The surface covered by this minibinder is a mostly helical patch on a response regulator from Rhizobiaceae, where leucine, isoleucine and aromatic side chains lie among acidic ones. The 64-residue binder meets it with two helices and the loop between them.

Target sequence: MKILIVEDRDDKFEDIALVARPSCPQGSSFHRSTTSVSAIDELGRCPWSLLLLDMSIDIRSGKVNVARGGHANLGGLDIIEYLYLFEVSLPTIIITGFDYFEAARSEERMTELVGLDKIAATAAAKIGKNFLGVVRYQDTGWRDDLQSLIMNWRA

Starting binder: MTDEEYDRAVRALARRVVARMQRDGLAHVMPMVERTFRRRYGYRLTVYERRGRVTAYELRRLPR

A model of the two together, with the target as the first chain:
């Protein structure tokens, strides 16, 4: 099985990998992308079995959405929209440490803080049964939560 | 697959993708969609929008 981890923080990536490697089937291969653009490229290169997605990629780099006003987008939302638009069936677990996110508006340069529940609802609406759940990184028990979601996927 | 069959398949995909973008108000992901058509399928898709609404598109096969 091929597992894609989309995470731009090295320390967070290592923490995630330490949980994912023993939780996934034996012989699984693990790959990393650090931006939405590179992740979408990798998703098109071969079939994938599982996506572990940090929604906050691209925020730290200051990447700019060009729709209007130069607002940064959550790079993870671009990946979810890619899966939806291109009809890619890929089980996805969201892993993030943020409780609120800045979201860009296209016409008025409005900044809106978006709660994690709204992001989870958006992911569920776009990718349906492929949305496996959300793990709040650094919450007590986050490692067990991630392991449980992976074990449920492989069952 | 023939060149004609492939061209027909990619054009059908573009119609579905752009229709979903229009229906769901996803004009803001135009750069991602255009890049995907160029890099994965070898087509230049140009999506036109006005006030955040997708209004038209063009599709041209790129030389290999």
């Amino acid at each position: 099985m091929k597992i894609l981890i989309v995470e731009d923080r090295d320390d967070k990536f290592e923490d995630i990998a330490l949980v994912a490697r023993p939780s996934c089937p034996q012989g699984s291969s693990f790959h990393r992308s650090t931006t939405s653009v590179s992740a979408i490229d990798e998703l098109g290169r071969c079939p994938w079995s599982l996506l572990l997605l940090d929604m906050s990629i691209d925020i730290r780099s200051g990447k700019v959405n060009v729709a209007r006003g130069g607002h940064a987008n959550l790079g993870g939302l671009d990946i979810i929209e890619y899966l939806y638009l291109f009809e890619v069936s890929l089980p996805t677990i969201i892993i993030t440490g943020f409780d609120y996110f800045e979201a860009a508006r296209s016409e008025e340069r409005m900044t809106e803080l978006v709660g994690l529940d709204k992001i989870a609802a958006t992911a569920a609406a776009k990718i349906g049964k492929n949305f496996l759940g959300v793990v709040r990184y650094q919450d007590t028990g986050w490692r067990d939560d991630l392991q449980s979601l992976i074990m449920n996927w492989r069952a | 697959m023939t060149d004609e069959e492939y061209d027909r398949a990619v054009r059908a995909l573009a119609r579905r993708v752009v229709a979903r973008m229009q229906r769901d108000g996803l004009a803001h992901v135009m750069p991602m969609v255009e890049r995907t058509f160029r890099r994965r399928y070898g087509y230049r898709l140009t999506v036109y929008e006005r006030r955040g609404r997708v209004t038209a598109y063009e599709l041209r096969r790129l030389p290999r």

All structures and binding effects described here are computed rather than measured, and they may be mistaken. Each mutant is made from the incumbent, the best design up to that point, and is compared with it.

Tyr41→Leu leaves computed binding about the same. The tyrosine, in the binder's second helix, only grazes target Phe86, and the leucine makes no lasting contact with the target. There seems to be little to lose here, and the starting design remains the incumbent.

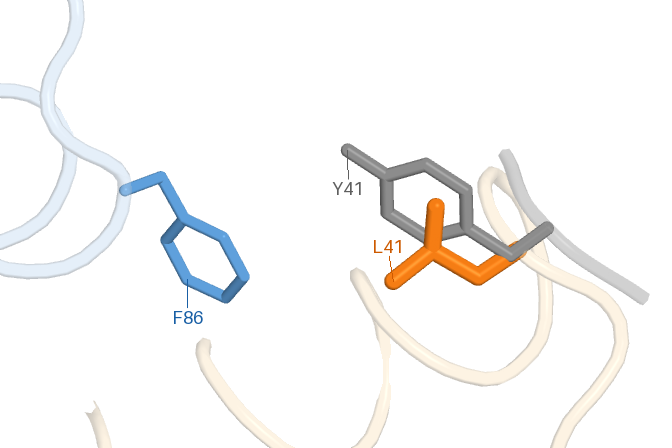
Tyr41→Leu near target Phe86, with the old side chain in gray, the new one in orange and the target in blue. Dashes in these pictures mark polar contacts in a single prediction; the text counts only contacts that most of the models share.

Tyr41→Phe also ranks level with the incumbent. Without its hydroxyl, the ring settles against target Phe86, while binder Arg20 loses its hydrogen bond to the backbone of target Tyr84. The gain and the loss may offset each other, and the change is not kept.

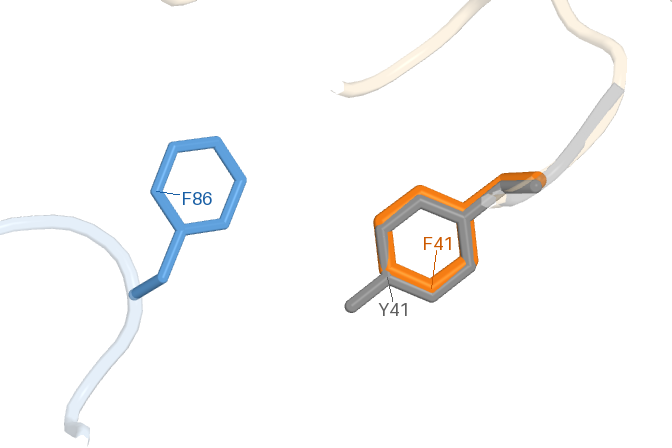
Tyr41→Phe beside target Phe86.

The predicted effect of Arg35→Gln is neutral. In the binder's second helix, the arginine rests on target Val37 and forms a salt bridge with target Asp41. Glutamine keeps the Val37 contact but gives up the charge pairing, which suggests that this salt bridge contributes little. Arginine stays.

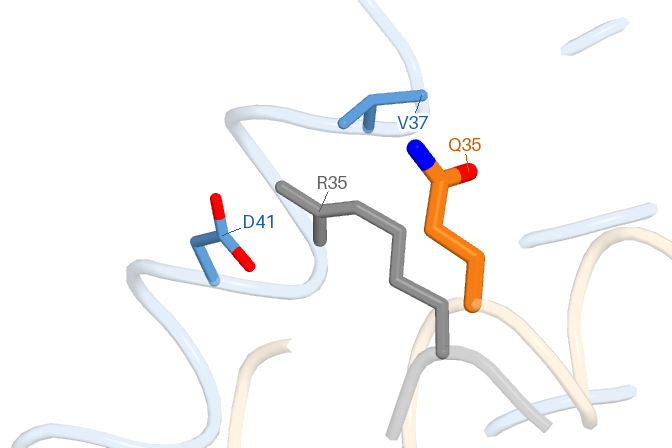
Arg35→Gln with target Val37 and Asp41.

Arg20→Trp is predicted to diminish binding. From the binder's first helix, the arginine lies against target Tyr84 and Glu87, donating a hydrogen bond to the backbone of the former and pairing with the charge of the latter. The mutant cannot be placed reliably on the target, so its contacts are unknown. A rigid, neutral indole is plausibly a poor substitute for a flexible cation at this site.

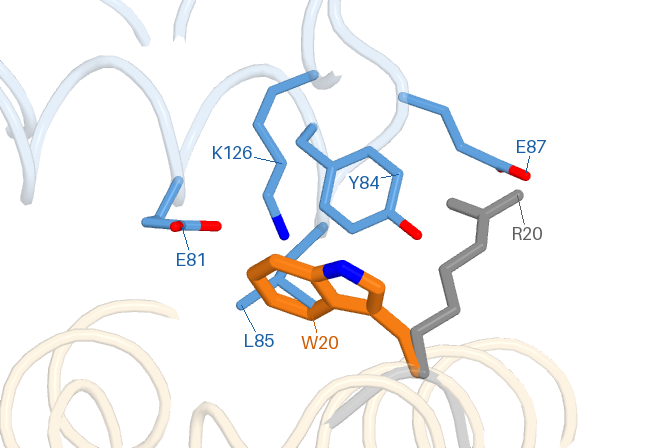
Arg20→Trp, laid onto the incumbent's pose, with target Glu81, Tyr84, Leu85, Glu87 and Lys126.

With Arg16→Tyr, computed binding goes down. This arginine sits one helical turn from binder Arg20 and also forms a salt bridge with target Glu87. Tyrosine cannot supply that charge, which may account for the decline, although the mutant's position on the target is too uncertain to show what replaces the contact. Both arginines are retained.

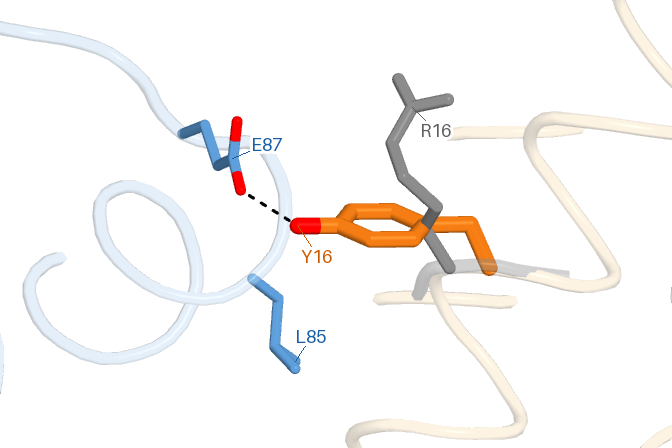
Arg16→Tyr with target Leu85 and Glu87.

Ala56→Ser ranks far higher and becomes the incumbent. The position lies in the binder's second strand, and neither alanine nor serine makes sustained contact with the target. Elsewhere, binder Tyr41 now packs against target Phe86. An indirect effect on the binder's fold or placement is possible, but the contacts do not explain so large a gain.

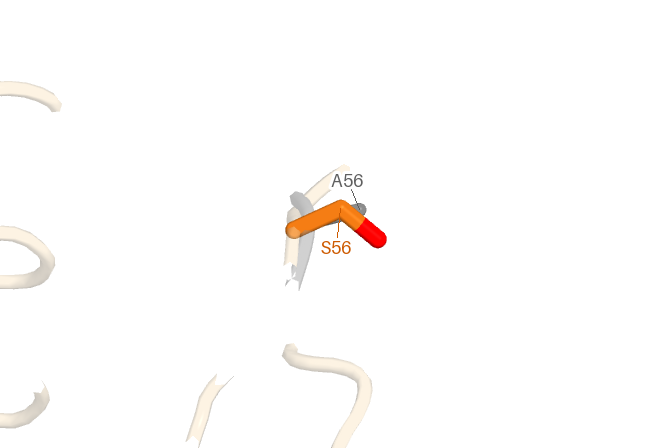
Ala56→Ser, with no target residue near enough to be drawn.

The Arg20→Phe mutant, made on the Ser56 background, is expected to be a much weaker binder. In this incumbent, the arginine touches target Leu85 and Glu87, with a hydrogen bond to the Leu85 backbone and a salt bridge to Glu87. Phenylalanine merely brushes target Tyr84 and Leu85. Binder Arg16 picks up the backbone hydrogen bond and leans on Glu87, without rescuing the mutant. Both aromatic replacements at position 20 therefore point to a need for arginine's reach and polar tip.

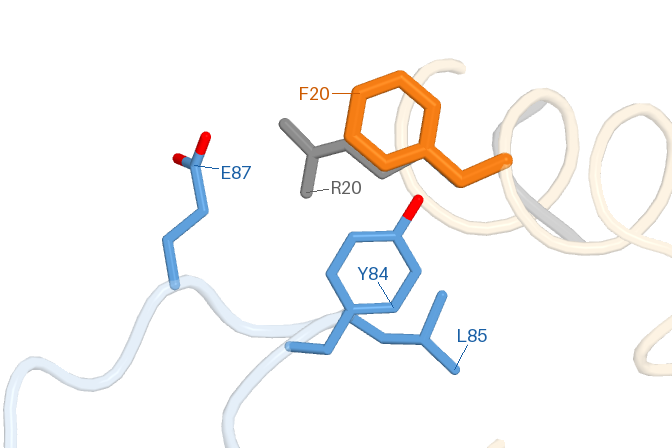
Arg20→Phe with target Tyr84, Leu85 and Glu87.

Met32→Val has a strongly negative predicted effect. Methionine extends from the binder's second helix to target Ile40, Glu81 and Tyr82. Valine keeps Tyr82 and meets target Asp78, but no longer reaches Ile40 or Glu81. Binder Val29 gains contact with target Leu85, while binder Tyr41 comes away from target Phe86. The short, branched side chain probably cannot fill the space that methionine occupies, and it is also less suited to a helix.

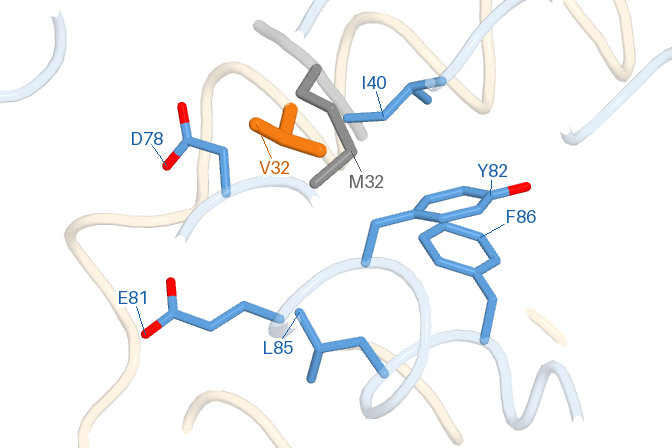
Met32→Val among target Ile40, Asp78, Glu81, Tyr82, Leu85 and Phe86.

Val17→Leu ranks lower than the incumbent. Either side chain, projecting from the binder's first helix, sits on target Leu85 and Phe86, and the losses appear elsewhere. Binder Arg23 loses its hydrogen bond to target Tyr84, binder Leu26 its contact with target Glu81, and binder Arg35 its salt bridge to target Asp41. The larger leucine may hold the helix away from the surface and disturb the surrounding fit.

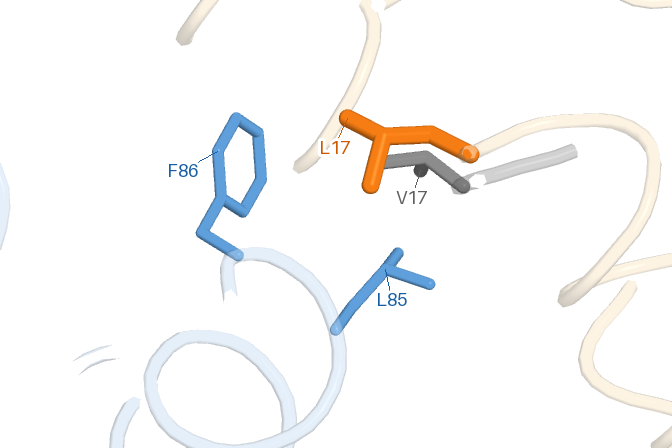
Val17→Leu against target Leu85 and Phe86.

Computed binding is essentially unchanged by Val29→Asp. This binder loop residue touches target Glu81 as valine, and as aspartate it also touches target Leu85, while bringing a negative charge close to target Asp78 and Glu81. Binder His28 gains a hydrogen bond to Glu81, but binder Leu26 loses contact with that residue and binder Arg35 loses its salt bridge. These effects may roughly cancel, and valine is kept.

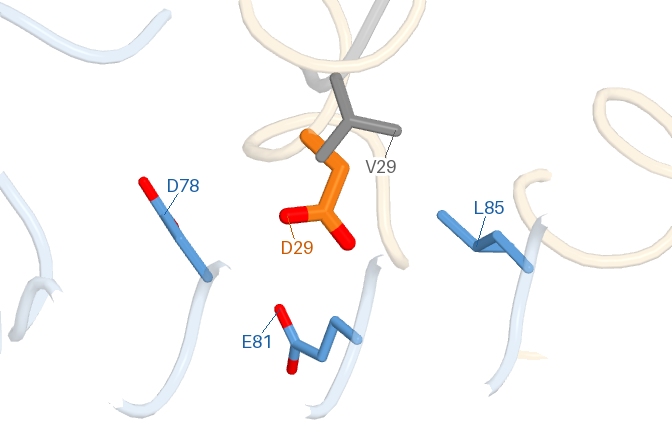
Val29→Asp with target Asp78, Glu81 and Leu85.

For Phe37→Leu, the predicted effect is negative. Both residues contact target Phe86 from the binder's second helix, so the pattern of contacts alone does not explain the result. A likely reason is that an aromatic ring offers Phe86 a broader, better-matched surface than leucine does.

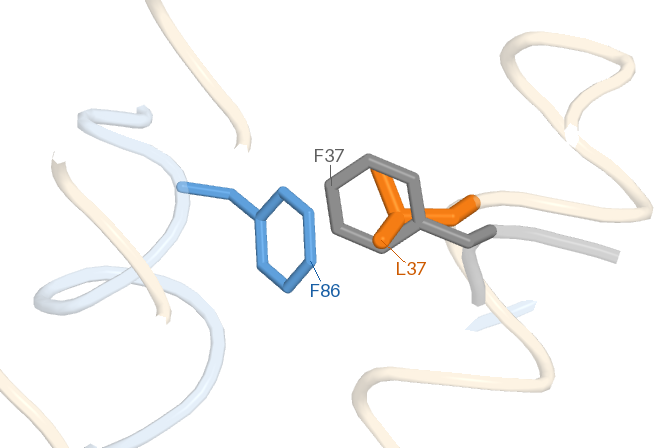
Phe37→Leu next to target Phe86.

Arg39→Gln makes no appreciable difference to predicted binding. The arginine, in the binder's second helix, forms a salt bridge with target Asp41, whereas glutamine has no persistent partner on the target. As at binder position 35, an individual charge pairing with Asp41 appears dispensable, perhaps because water competes well for it. The change is not adopted.

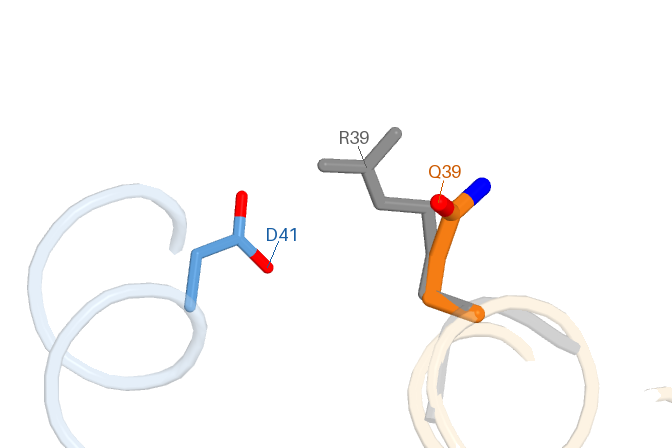
Arg39→Gln near target Asp41.

Leu26→Met is predicted to boost binding and joins Ser56 in the incumbent. In the binder loop, methionine covers the same target residues as leucine: Glu81, Tyr84 and Leu85. Nearby, binder His28 now lies against Glu81 and hydrogen-bonds to it. The mutant ranks higher even though binder Arg16 and Arg35 lose their salt bridges and binder Tyr41 leaves target Phe86. The unbranched, more flexible side chain may let the loop seat more favorably.

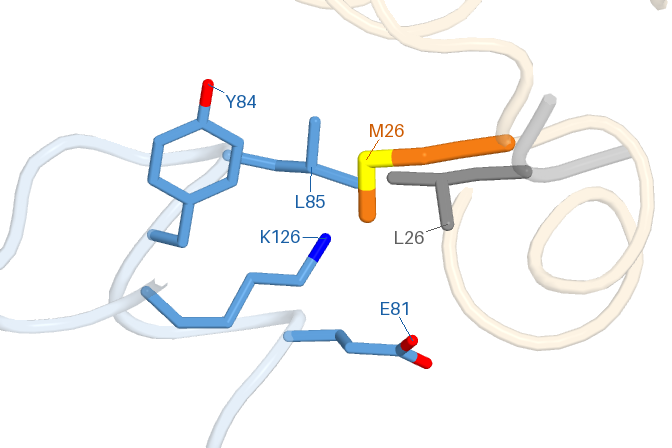
Leu26→Met with target Glu81, Tyr84, Leu85 and Lys126.

Leu13→Val is expected to give a weaker binder. Leucine in the binder's first helix contacts target Phe86, as does valine, and the mutant also restores the salt bridge from binder Arg35 to target Asp41. No lost contact accounts for the decline. Valine may cover the ring less fully or make the helix less stable, and leucine is retained.

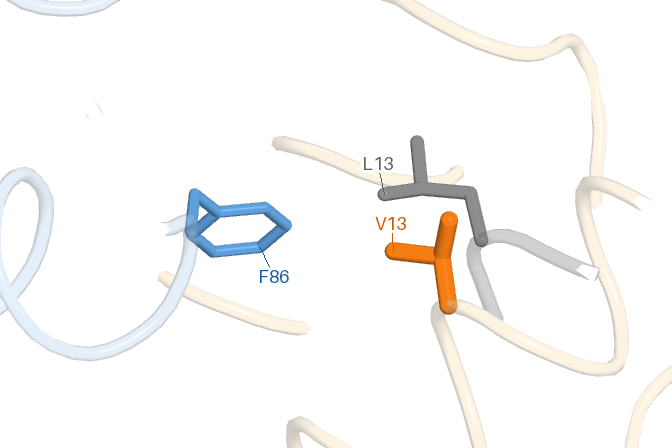
Leu13→Val beside target Phe86.

With His28→Leu, computed binding goes down. The histidine in the binder loop rests on target Glu81 and hydrogen-bonds to it, while leucine contacts target Arg105 instead. A purely nonpolar side chain cannot bond to the carboxylate, and its new contact apparently does not make up for that.

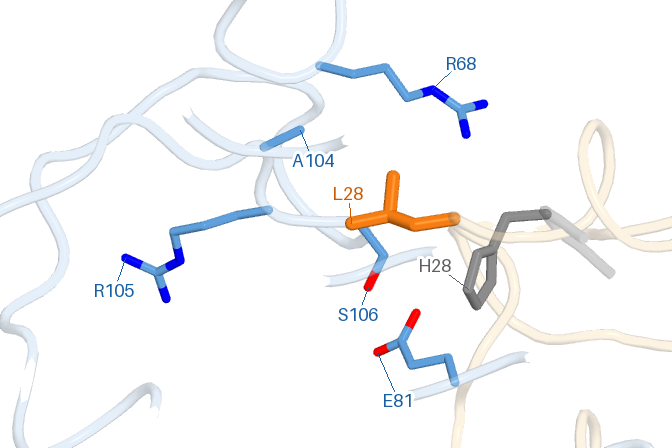
His28→Leu with target Arg68, Glu81, Ala104, Arg105 and Ser106.

Arg40→Gln ranks higher and is carried forward. From the binder's second helix, glutamine reproduces the arginine's contacts, hydrogen-bonding to the backbone of target Ile40 and to target Tyr82 while lying against target Gly44 and Tyr82. Elsewhere, binder Arg16 regains its salt bridge with target Glu87, binder Glu34 forms one with target Arg68, and binder Arg39 packs against target Asp41. The site seems to call for hydrogen bonding rather than charge, and the smaller amide may allow a closer fit around it.

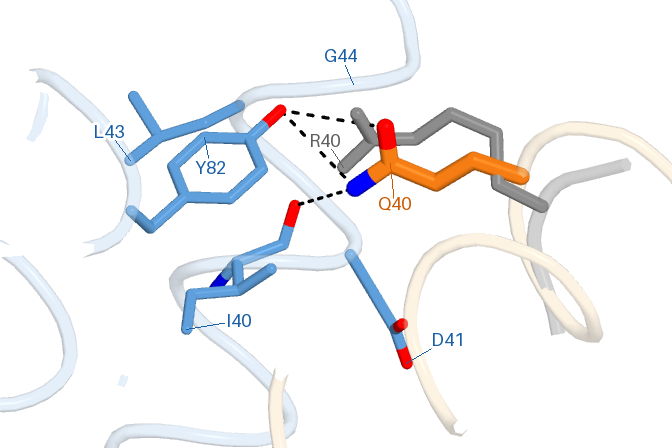
Arg40→Gln with target Ile40, Asp41, Leu43, Gly44 and Tyr82.

The best design overall is Leu26→Met + Arg40→Gln + Ala56→Ser. It ranks far higher than the starting binder, and its interface is predicted with confidence.

Final binder: MTDEEYDRAVRALARRVVARMQRDGMAHVMPMVERTFRRQYGYRLTVYERRGRVTSYELRRLPR

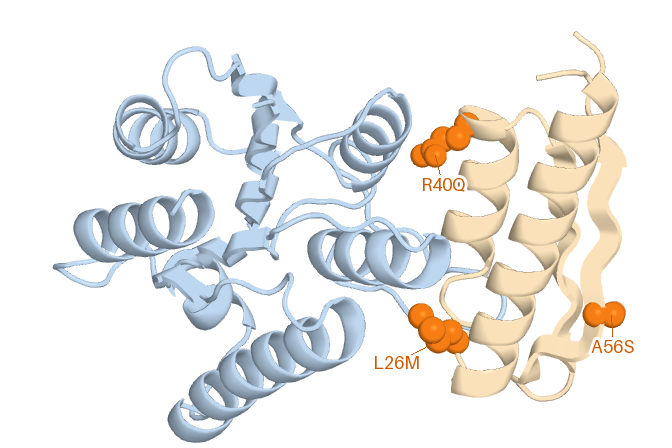
The final complex, with the target in pale blue, the binder in pale orange and the side chains that differ from the start as orange spheres.

The predictions favor a binder that surrounds target Leu85 and Phe86 with closely fitted nonpolar side chains. Binder Leu13, Val17 and Phe37 each outrank the alternative tried, and Met21, Val33 and Thr36 contact the same patch but are untested. Long, flexible methionines are preferred at binder position 32, reaching target Ile40, Glu81 and Tyr82, and at position 26, lying across target Glu81, Tyr84 and Leu85.

Around this core, the favored polar residues are binder Arg16 and Arg20 facing target Glu87, binder His28 bonding to target Glu81, and binder Gln40 bonding to target Tyr82 and the Ile40 backbone. Serine is favored at binder position 56, away from the interface, for reasons that remain unclear. Binder positions 29, 35, 39 and 41 tolerate the individual changes tried. The predictions argue against aromatic residues in place of Arg16 or Arg20, valine at 13 or 32, and leucine at 17, 28 or 37.